User: What surface does this nanobody cover on its target, a DUF4170 domain-containing protein from Sphingomonas?
Target: MSKMHLVFGGRVSDPQTLDFVDLKEVDLVGLFPDYESAEKAWRAAAQRTVDDAEMKYVVVPLHRLLEPELK
Starting nanobody: QVQLQESGGGLVQAGGSLRLSCAASGTDFILNLYGWYRQAPGKERELVAGILSPRIILYADSVKGRFTISRDNAKNTVYLQMNSLKPEDTAVYYCAVGDILSLLRGDSDLYWGQGTQVTVSS

Expert: A largely hydrophobic one, including the target's strand residues Leu6, Phe8 and Val60 and its helical Leu62, Leu65 and Leu66. Numbering runs sequentially along each chain, without an antibody scheme. All structures and binding changes here are computed by a model, not measured. Each mutant is compared with the parent, the best design so far.

User: What happens with tyrosine in place of Leu101 and isoleucine in place of Leu104, both in the binder's CDR3?

Expert: Predicted binding is weaker. Residue 101 leaves target Phe8 and Phe20 for Leu23 and Val26, hydrogen bonding to the Leu23 backbone. Residue 104 keeps target Phe8 but loses Val60 and Leu65. The binder shifts, and either swap could be responsible.

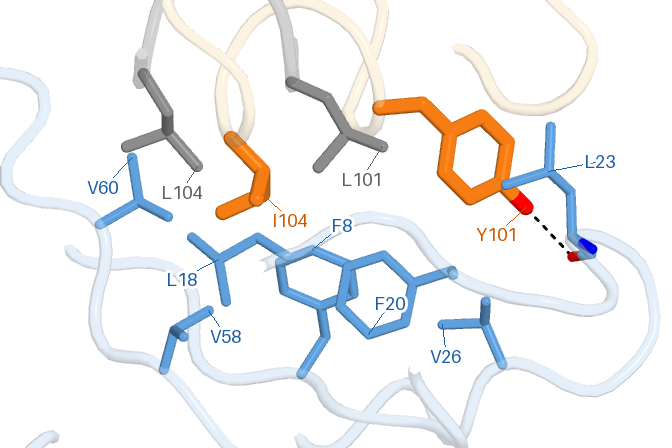
Tyrosine in place of Leu101 and isoleucine in place of Leu104 near target Phe8, Phe20 and Leu23, with old side chains gray, new ones orange and target residues blue. These views use one predicted model apiece and draw its polar contacts as dashes; the text goes by what most predictions agree on, which may be fewer bonds.

User: And asparagine in place of Asp109, in CDR3?

Expert: Predicted binding is about the same, so the parent stays. Asp109 lies near the like charge of target Glu69, while asparagine has no lasting contact. That repulsion apparently costs little.

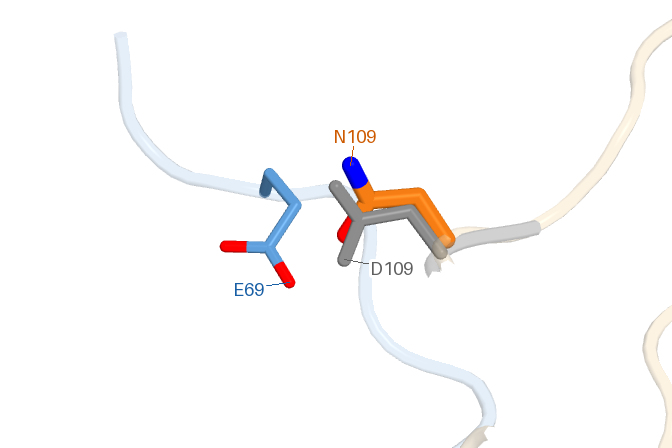
Asparagine in place of Asp109, beside target Glu69.

User: What about alanine in place of Ser53 in CDR2, with glutamate in place of Leu103 in CDR3?

Expert: The model sees no real change, and neither swap is kept. Residue 53 only grazes target Leu28 either way. Glutamate preserves the contact with target Leu65 and adds Val60, perhaps through the nonpolar stem of its side chain.

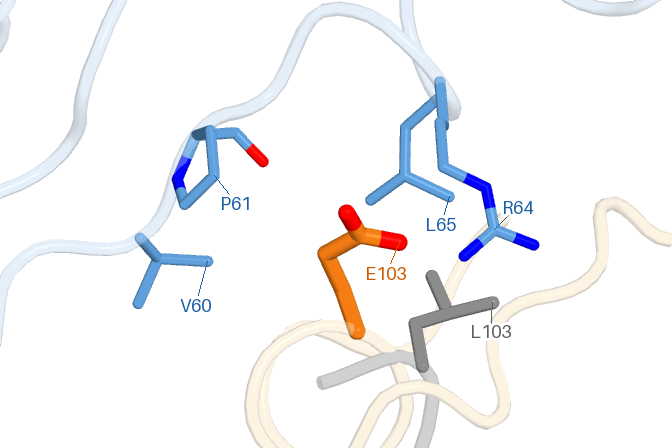
Glutamate in place of Leu103, with target Val60, Pro61, Arg64 and Leu65.

User: How does proline in place of the binder's Leu101 fare?

Expert: This mutant is far less likely to bind, by the model. Leucine rests against target Phe8 and Phe20, whereas proline yields no reliable pose. Its short ring may both miss those aromatics and constrain CDR3.

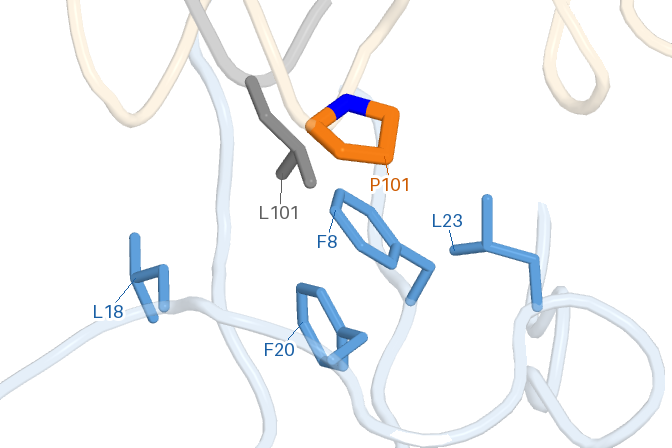
Proline in place of Leu101, near target Phe8 and Phe20.

User: And tyrosine in place of Gly35, in CDR1?

Expert: That is computed to be highly unfavorable. Glycine just brushes target Leu66, and with tyrosine the model cannot place the binder confidently. There is probably no room for a ring.

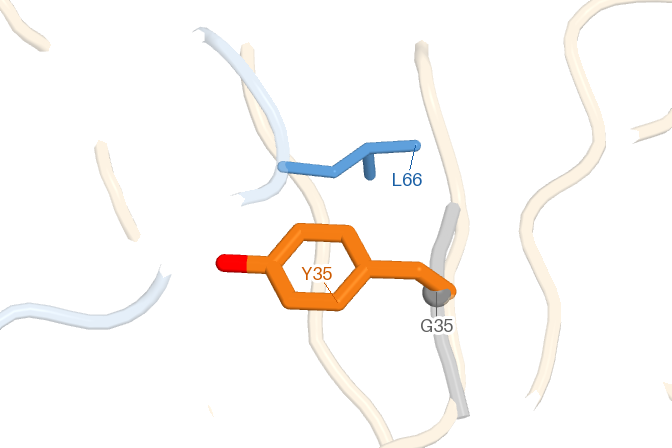
Tyrosine in place of Gly35, overlaid on the parent's pose beside target Leu66.

User: What does alanine in place of the binder's Leu104 do?

Expert: It is predicted to strengthen binding, and this mutant becomes the parent. Leucine contacts target Phe8, Val60 and Leu65, while alanine only skims Leu18 and Val60. However, binder Leu31 now reaches target Phe8, binder Ile100 reaches target Leu6, and binder Tyr37 gains a hydrogen bond to the target's Leu65 backbone. Some CDR2 contacts go, but less bulk seems to let other residues settle in.

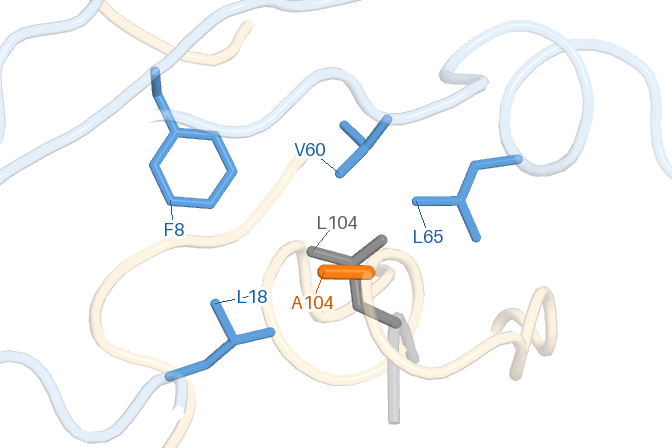
Alanine in place of Leu104, with target Phe8, Leu18, Val60 and Leu65.

User: In CDR2, what about tyrosine in place of Leu52 and isoleucine in place of Leu58?

Expert: Predicted binding is much weaker. In the parent, Leu52 meets target Leu6, and Leu58 meets target Leu31 and Leu66. The mutant has no dependable pose. The ring or the altered branching could spoil the fit, but their effects cannot be separated.

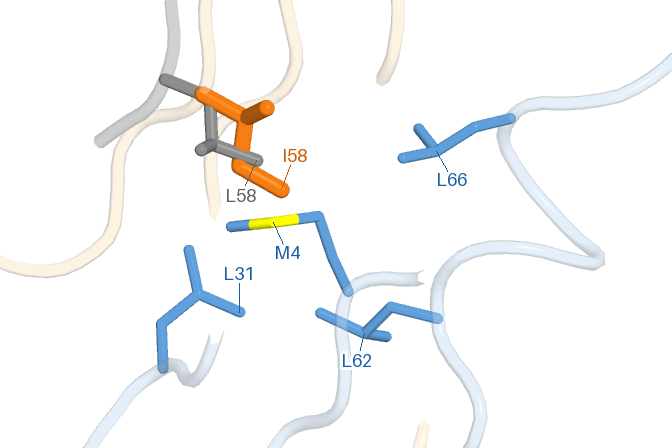
Isoleucine in place of Leu58, among target Met4, Leu31, Leu62 and Leu66.

User: And isoleucine in place of Ser108 with tyrosine in place of Leu110, in CDR3?

Expert: The pair is computed to be neutral and is not carried forward. Isoleucine retains serine's contact with target Arg64 and adds Leu65. Tyrosine lies against target Leu65 and Pro68, as leucine does, so the added bulk seems to fit without helping.

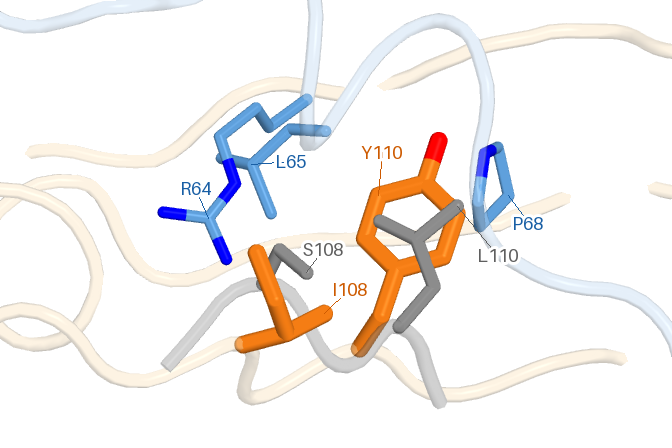
Isoleucine in place of Ser108 and tyrosine in place of Leu110, with target Arg64, Leu65 and Pro68.

User: What comes of leucine in place of Ile56 in CDR2, plus asparagine in place of Arg105 in CDR3?

Expert: Together they are predicted to weaken binding sharply. The parent's Ile56 sits against target Leu28 and Leu31, and its Arg105 forms a salt bridge with target Asp19. No convincing pose emerges for the mutant. Neutral asparagine cannot supply that charge pairing, though the reshaped residue 56 may also matter.

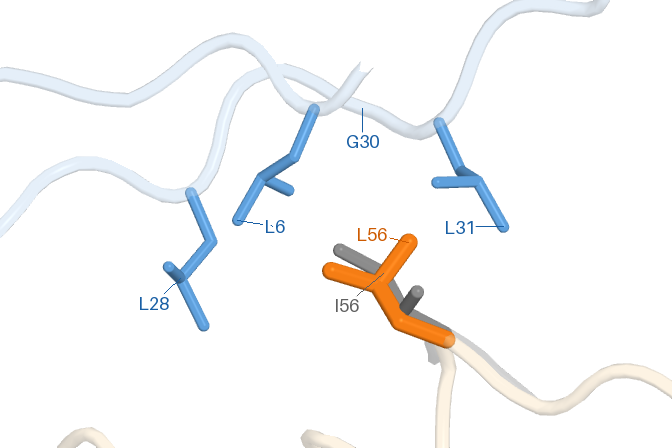
Leucine in place of Ile56, near target Leu6, Leu28 and Leu31.

User: How about tryptophan in place of both Leu52 in CDR2 and Asp99 in CDR3?

Expert: By the model, the mutant is much less likely to bind. Leu52 contacts target Leu6 and Asp99 grazes target Leu65, but with both tryptophans the pose is uncertain. Crowding at either site is plausible.

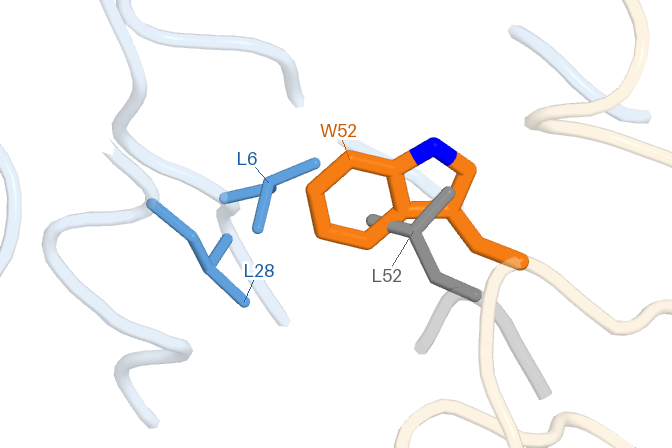
Tryptophan in place of Leu52, beside target Leu6 and Leu28.

User: And glutamate in place of the binder's Leu58, with phenylalanine in place of its Leu110?

Expert: The combination is computed to be strongly unfavorable. Residue 58 trades target Leu66 for Met4, and residue 110 loses target Pro68. The binder moves, pulling its Leu33 off target Leu65 and Leu66. A charge among nonpolar residues is the likelier culprit, since the earlier mutant tolerates a ring at 110, but neither swap is isolated.

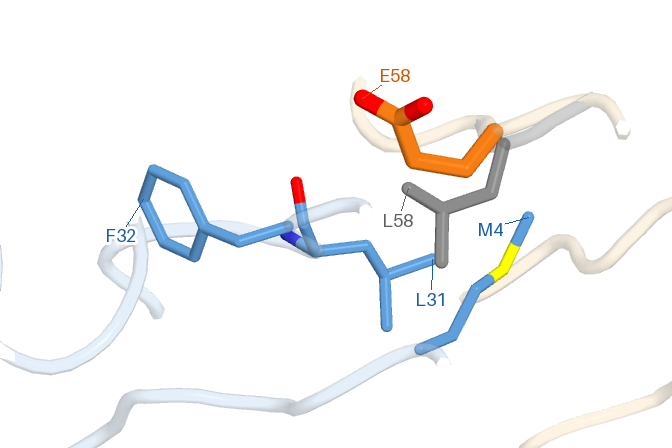
Glutamate in place of Leu58 near target Met4, Leu31 and Phe32, with the parent overlaid on the mutant's pose.

User: What about just alanine in place of the binder's Ser108?

Expert: Predicted binding is far weaker. Serine's contact with target Arg64 disappears and the pose changes, with binder Leu31 leaving target Phe8 and binder Leu33 leaving target Leu65 and Leu66. A lost hydroxyl is an incomplete explanation, because the mutant with isoleucine here also lacks it.

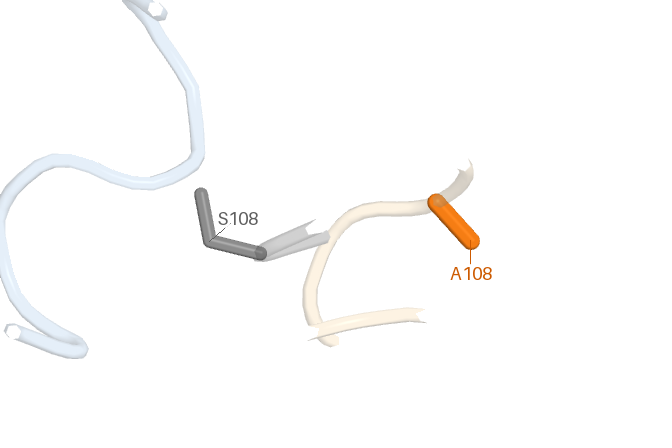
Alanine in place of Ser108, with the parent overlaid on the mutant's pose.

User: And lysine in place of that same Ser108?

Expert: This is predicted to weaken binding greatly. Lysine hardly reaches target Arg64, and binder contacts with target Phe8, Val60 and Leu70 drop away. Like charges may repel, but what lysine shares with alanine is a diminished Arg64 contact, which serine and isoleucine both maintain.

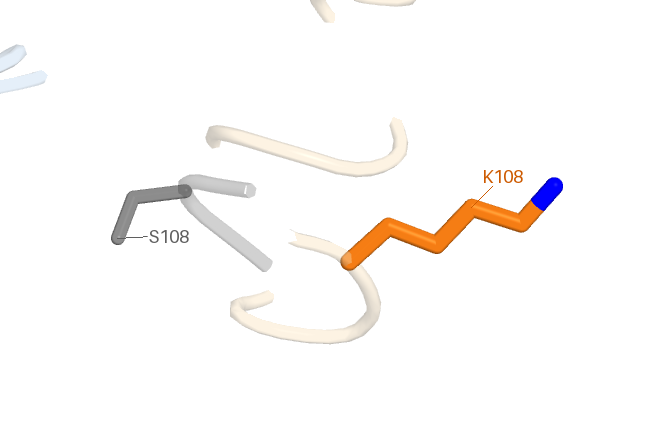
Lysine in place of Ser108, with the parent overlaid on the mutant's pose.

User: What happens with isoleucine in place of the binder's Leu52 and serine in place of its Asp99?

Expert: Predicted binding is stronger, and both swaps pass into the new parent. Residue 52 extends its contacts from target Leu6 to Leu28 and Leu62, suggesting that isoleucine's branching suits this leucine cluster. Residue 99 still only brushes target Leu65, but shedding its charge could also contribute, so neither swap alone gets the credit.

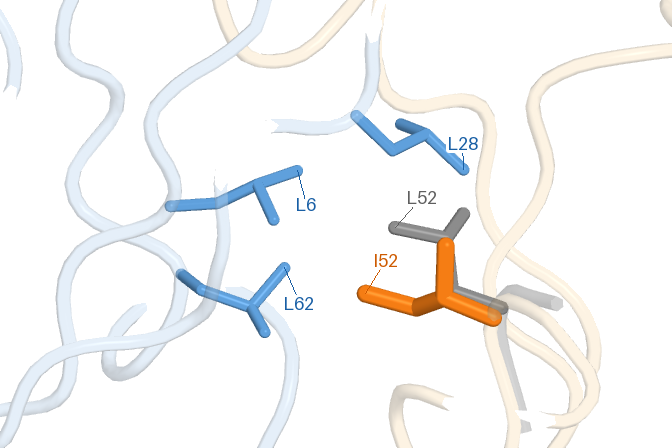
Isoleucine in place of Leu52, among target Leu6, Leu28 and Leu62.

User: And serine in place of the binder's Leu103?

Expert: The mutant is less likely to bind, by the model. In this parent, leucine spans target Val60, Pro61, Leu62 and Leu65, while serine merely grazes Val60 and Leu65. Binder Tyr37 also loses its hydrogen bond to the target's Leu66 backbone. Serine is probably too short to cover the patch, unlike the earlier glutamate.

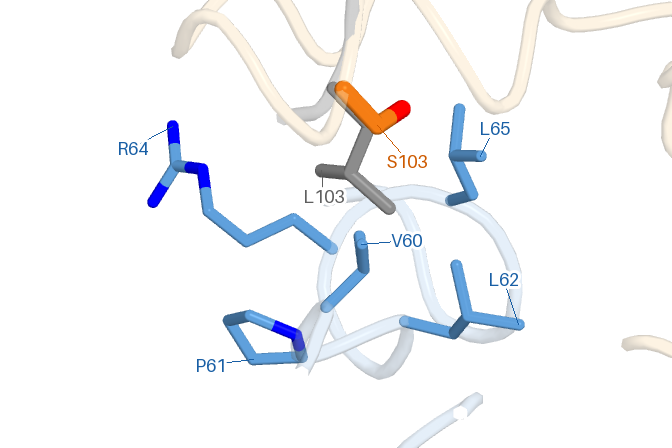
Serine in place of Leu103, with target Val60, Pro61, Leu62 and Leu65.

User: What does arginine in place of the binder's Leu110 do?

Expert: The swap is computed to be favorable and joins the parent. Leucine lies against target Leu65 and Pro68. Arginine gives up Pro68, keeps Leu65, and hydrogen bonds to the backbone of target Leu65, Glu67 and Glu69. Its long stem and hydrogen-donating tip appear well matched to the carbonyls where the helix gives way to a loop.

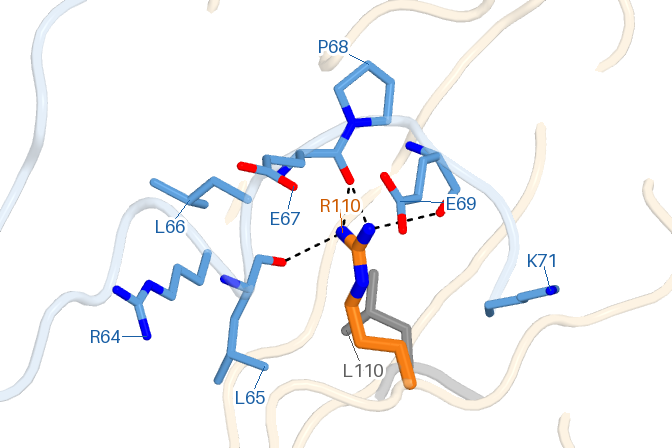
Arginine in place of Leu110, with target Leu65, Glu67, Pro68 and Glu69.

User: How about aspartate in place of Phe29, in CDR1?

Expert: Predicted binding is essentially unchanged, so phenylalanine stays. It has no persistent target contact, and aspartate only just reaches target Leu23. The position seems peripheral.

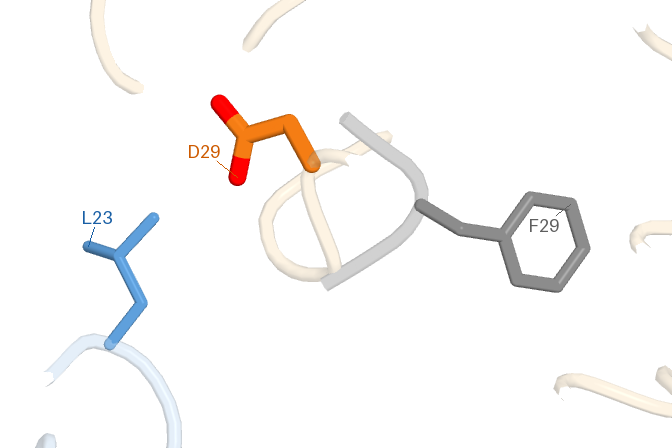
Aspartate in place of Phe29 near target Leu23, with the parent overlaid on the mutant's pose.

User: And methionine in place of Tyr34 in CDR1, with glutamate in place of Asp109 in CDR3?

Expert: The mutant is about as likely to bind as the parent, by the model, and is set aside. Neither side chain at 34 engages the target consistently, and either acid at 109 only skims target Leu65.

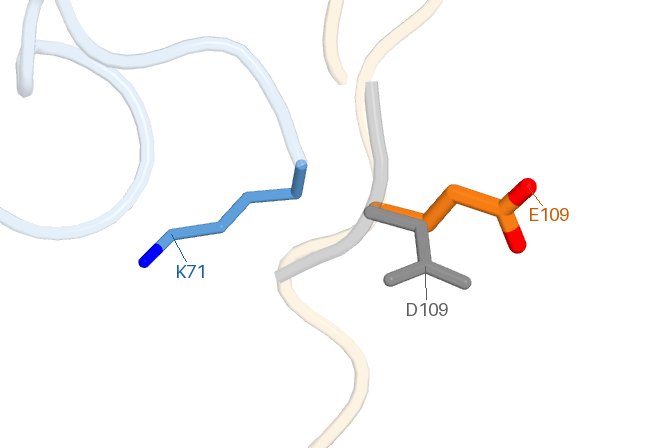
Glutamate in place of Asp109, near target Lys71.

User: What about methionine in place of the binder's Leu103?

Expert: Predicted binding is weaker. Methionine meets the same target residues as leucine, namely Val60, Pro61, Leu62 and Leu65, so its own contacts do not explain the result. Binder Ser108 does lose target Arg64, which may contribute.

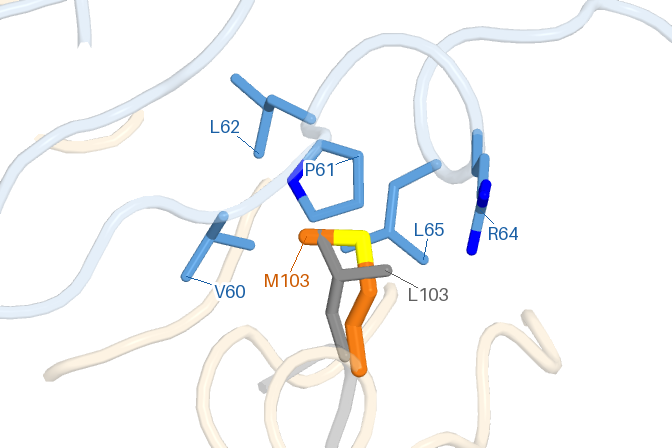
Methionine in place of Leu103, with target Val60, Pro61, Leu62, Arg64 and Leu65.

User: Which design comes out best overall?

Expert: The one with isoleucine in place of Leu52, serine in place of Asp99, alanine in place of Leu104 and arginine in place of Leu110. Its predicted binding is far stronger than the starting nanobody's, and the modelled interface is confident.
Final nanobody: QVQLQESGGGLVQAGGSLRLSCAASGTDFILNLYGWYRQAPGKERELVAGIISPRIILYADSVKGRFTISRDNAKNTVYLQMNSLKPEDTAVYYCAVGSILSLARGDSDRYWGQGTQVTVSS

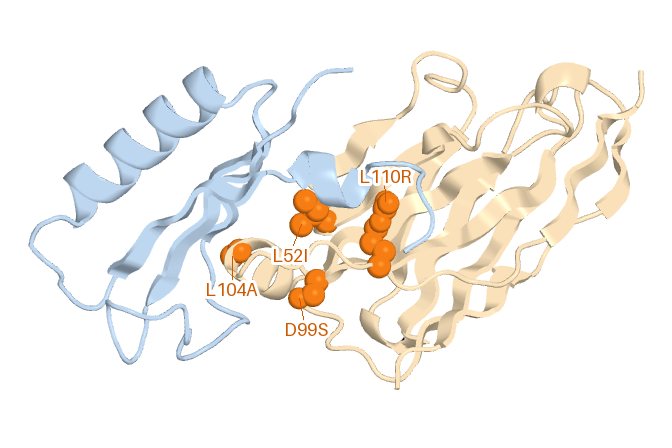
The final complex, with the target pale blue, the binder pale orange and side chains that differ from the start as orange spheres.

User: So what does this target want from a binder?

Expert: The predictions favor closely fitted aliphatic side chains with polar contacts around them. Binder Ile52, Ile56 and Leu58 cover the target's leucine cluster, binder Leu31, Ile100 and Leu101 gather on target Phe8, and binder Leu33 and Leu103 meet target Leu62 and Leu65. Small residues are preferred at binder positions 35 and 104.

Among the polar contacts, binder Arg110 and Tyr37 hydrogen bond to the target's backbone, and binder Arg105 pairs with target Asp19, though only Arg110 is tested by a single swap. Binder position 108 seems to need a side chain that stays against target Arg64, as serine does.

In the binder, the predictions argue against tyrosine at 35, proline at 101, serine or methionine at 103, and alanine or lysine at 108. Aromatic rings at 52 and glutamate at 58 also look risky, although that evidence comes only from paired swaps.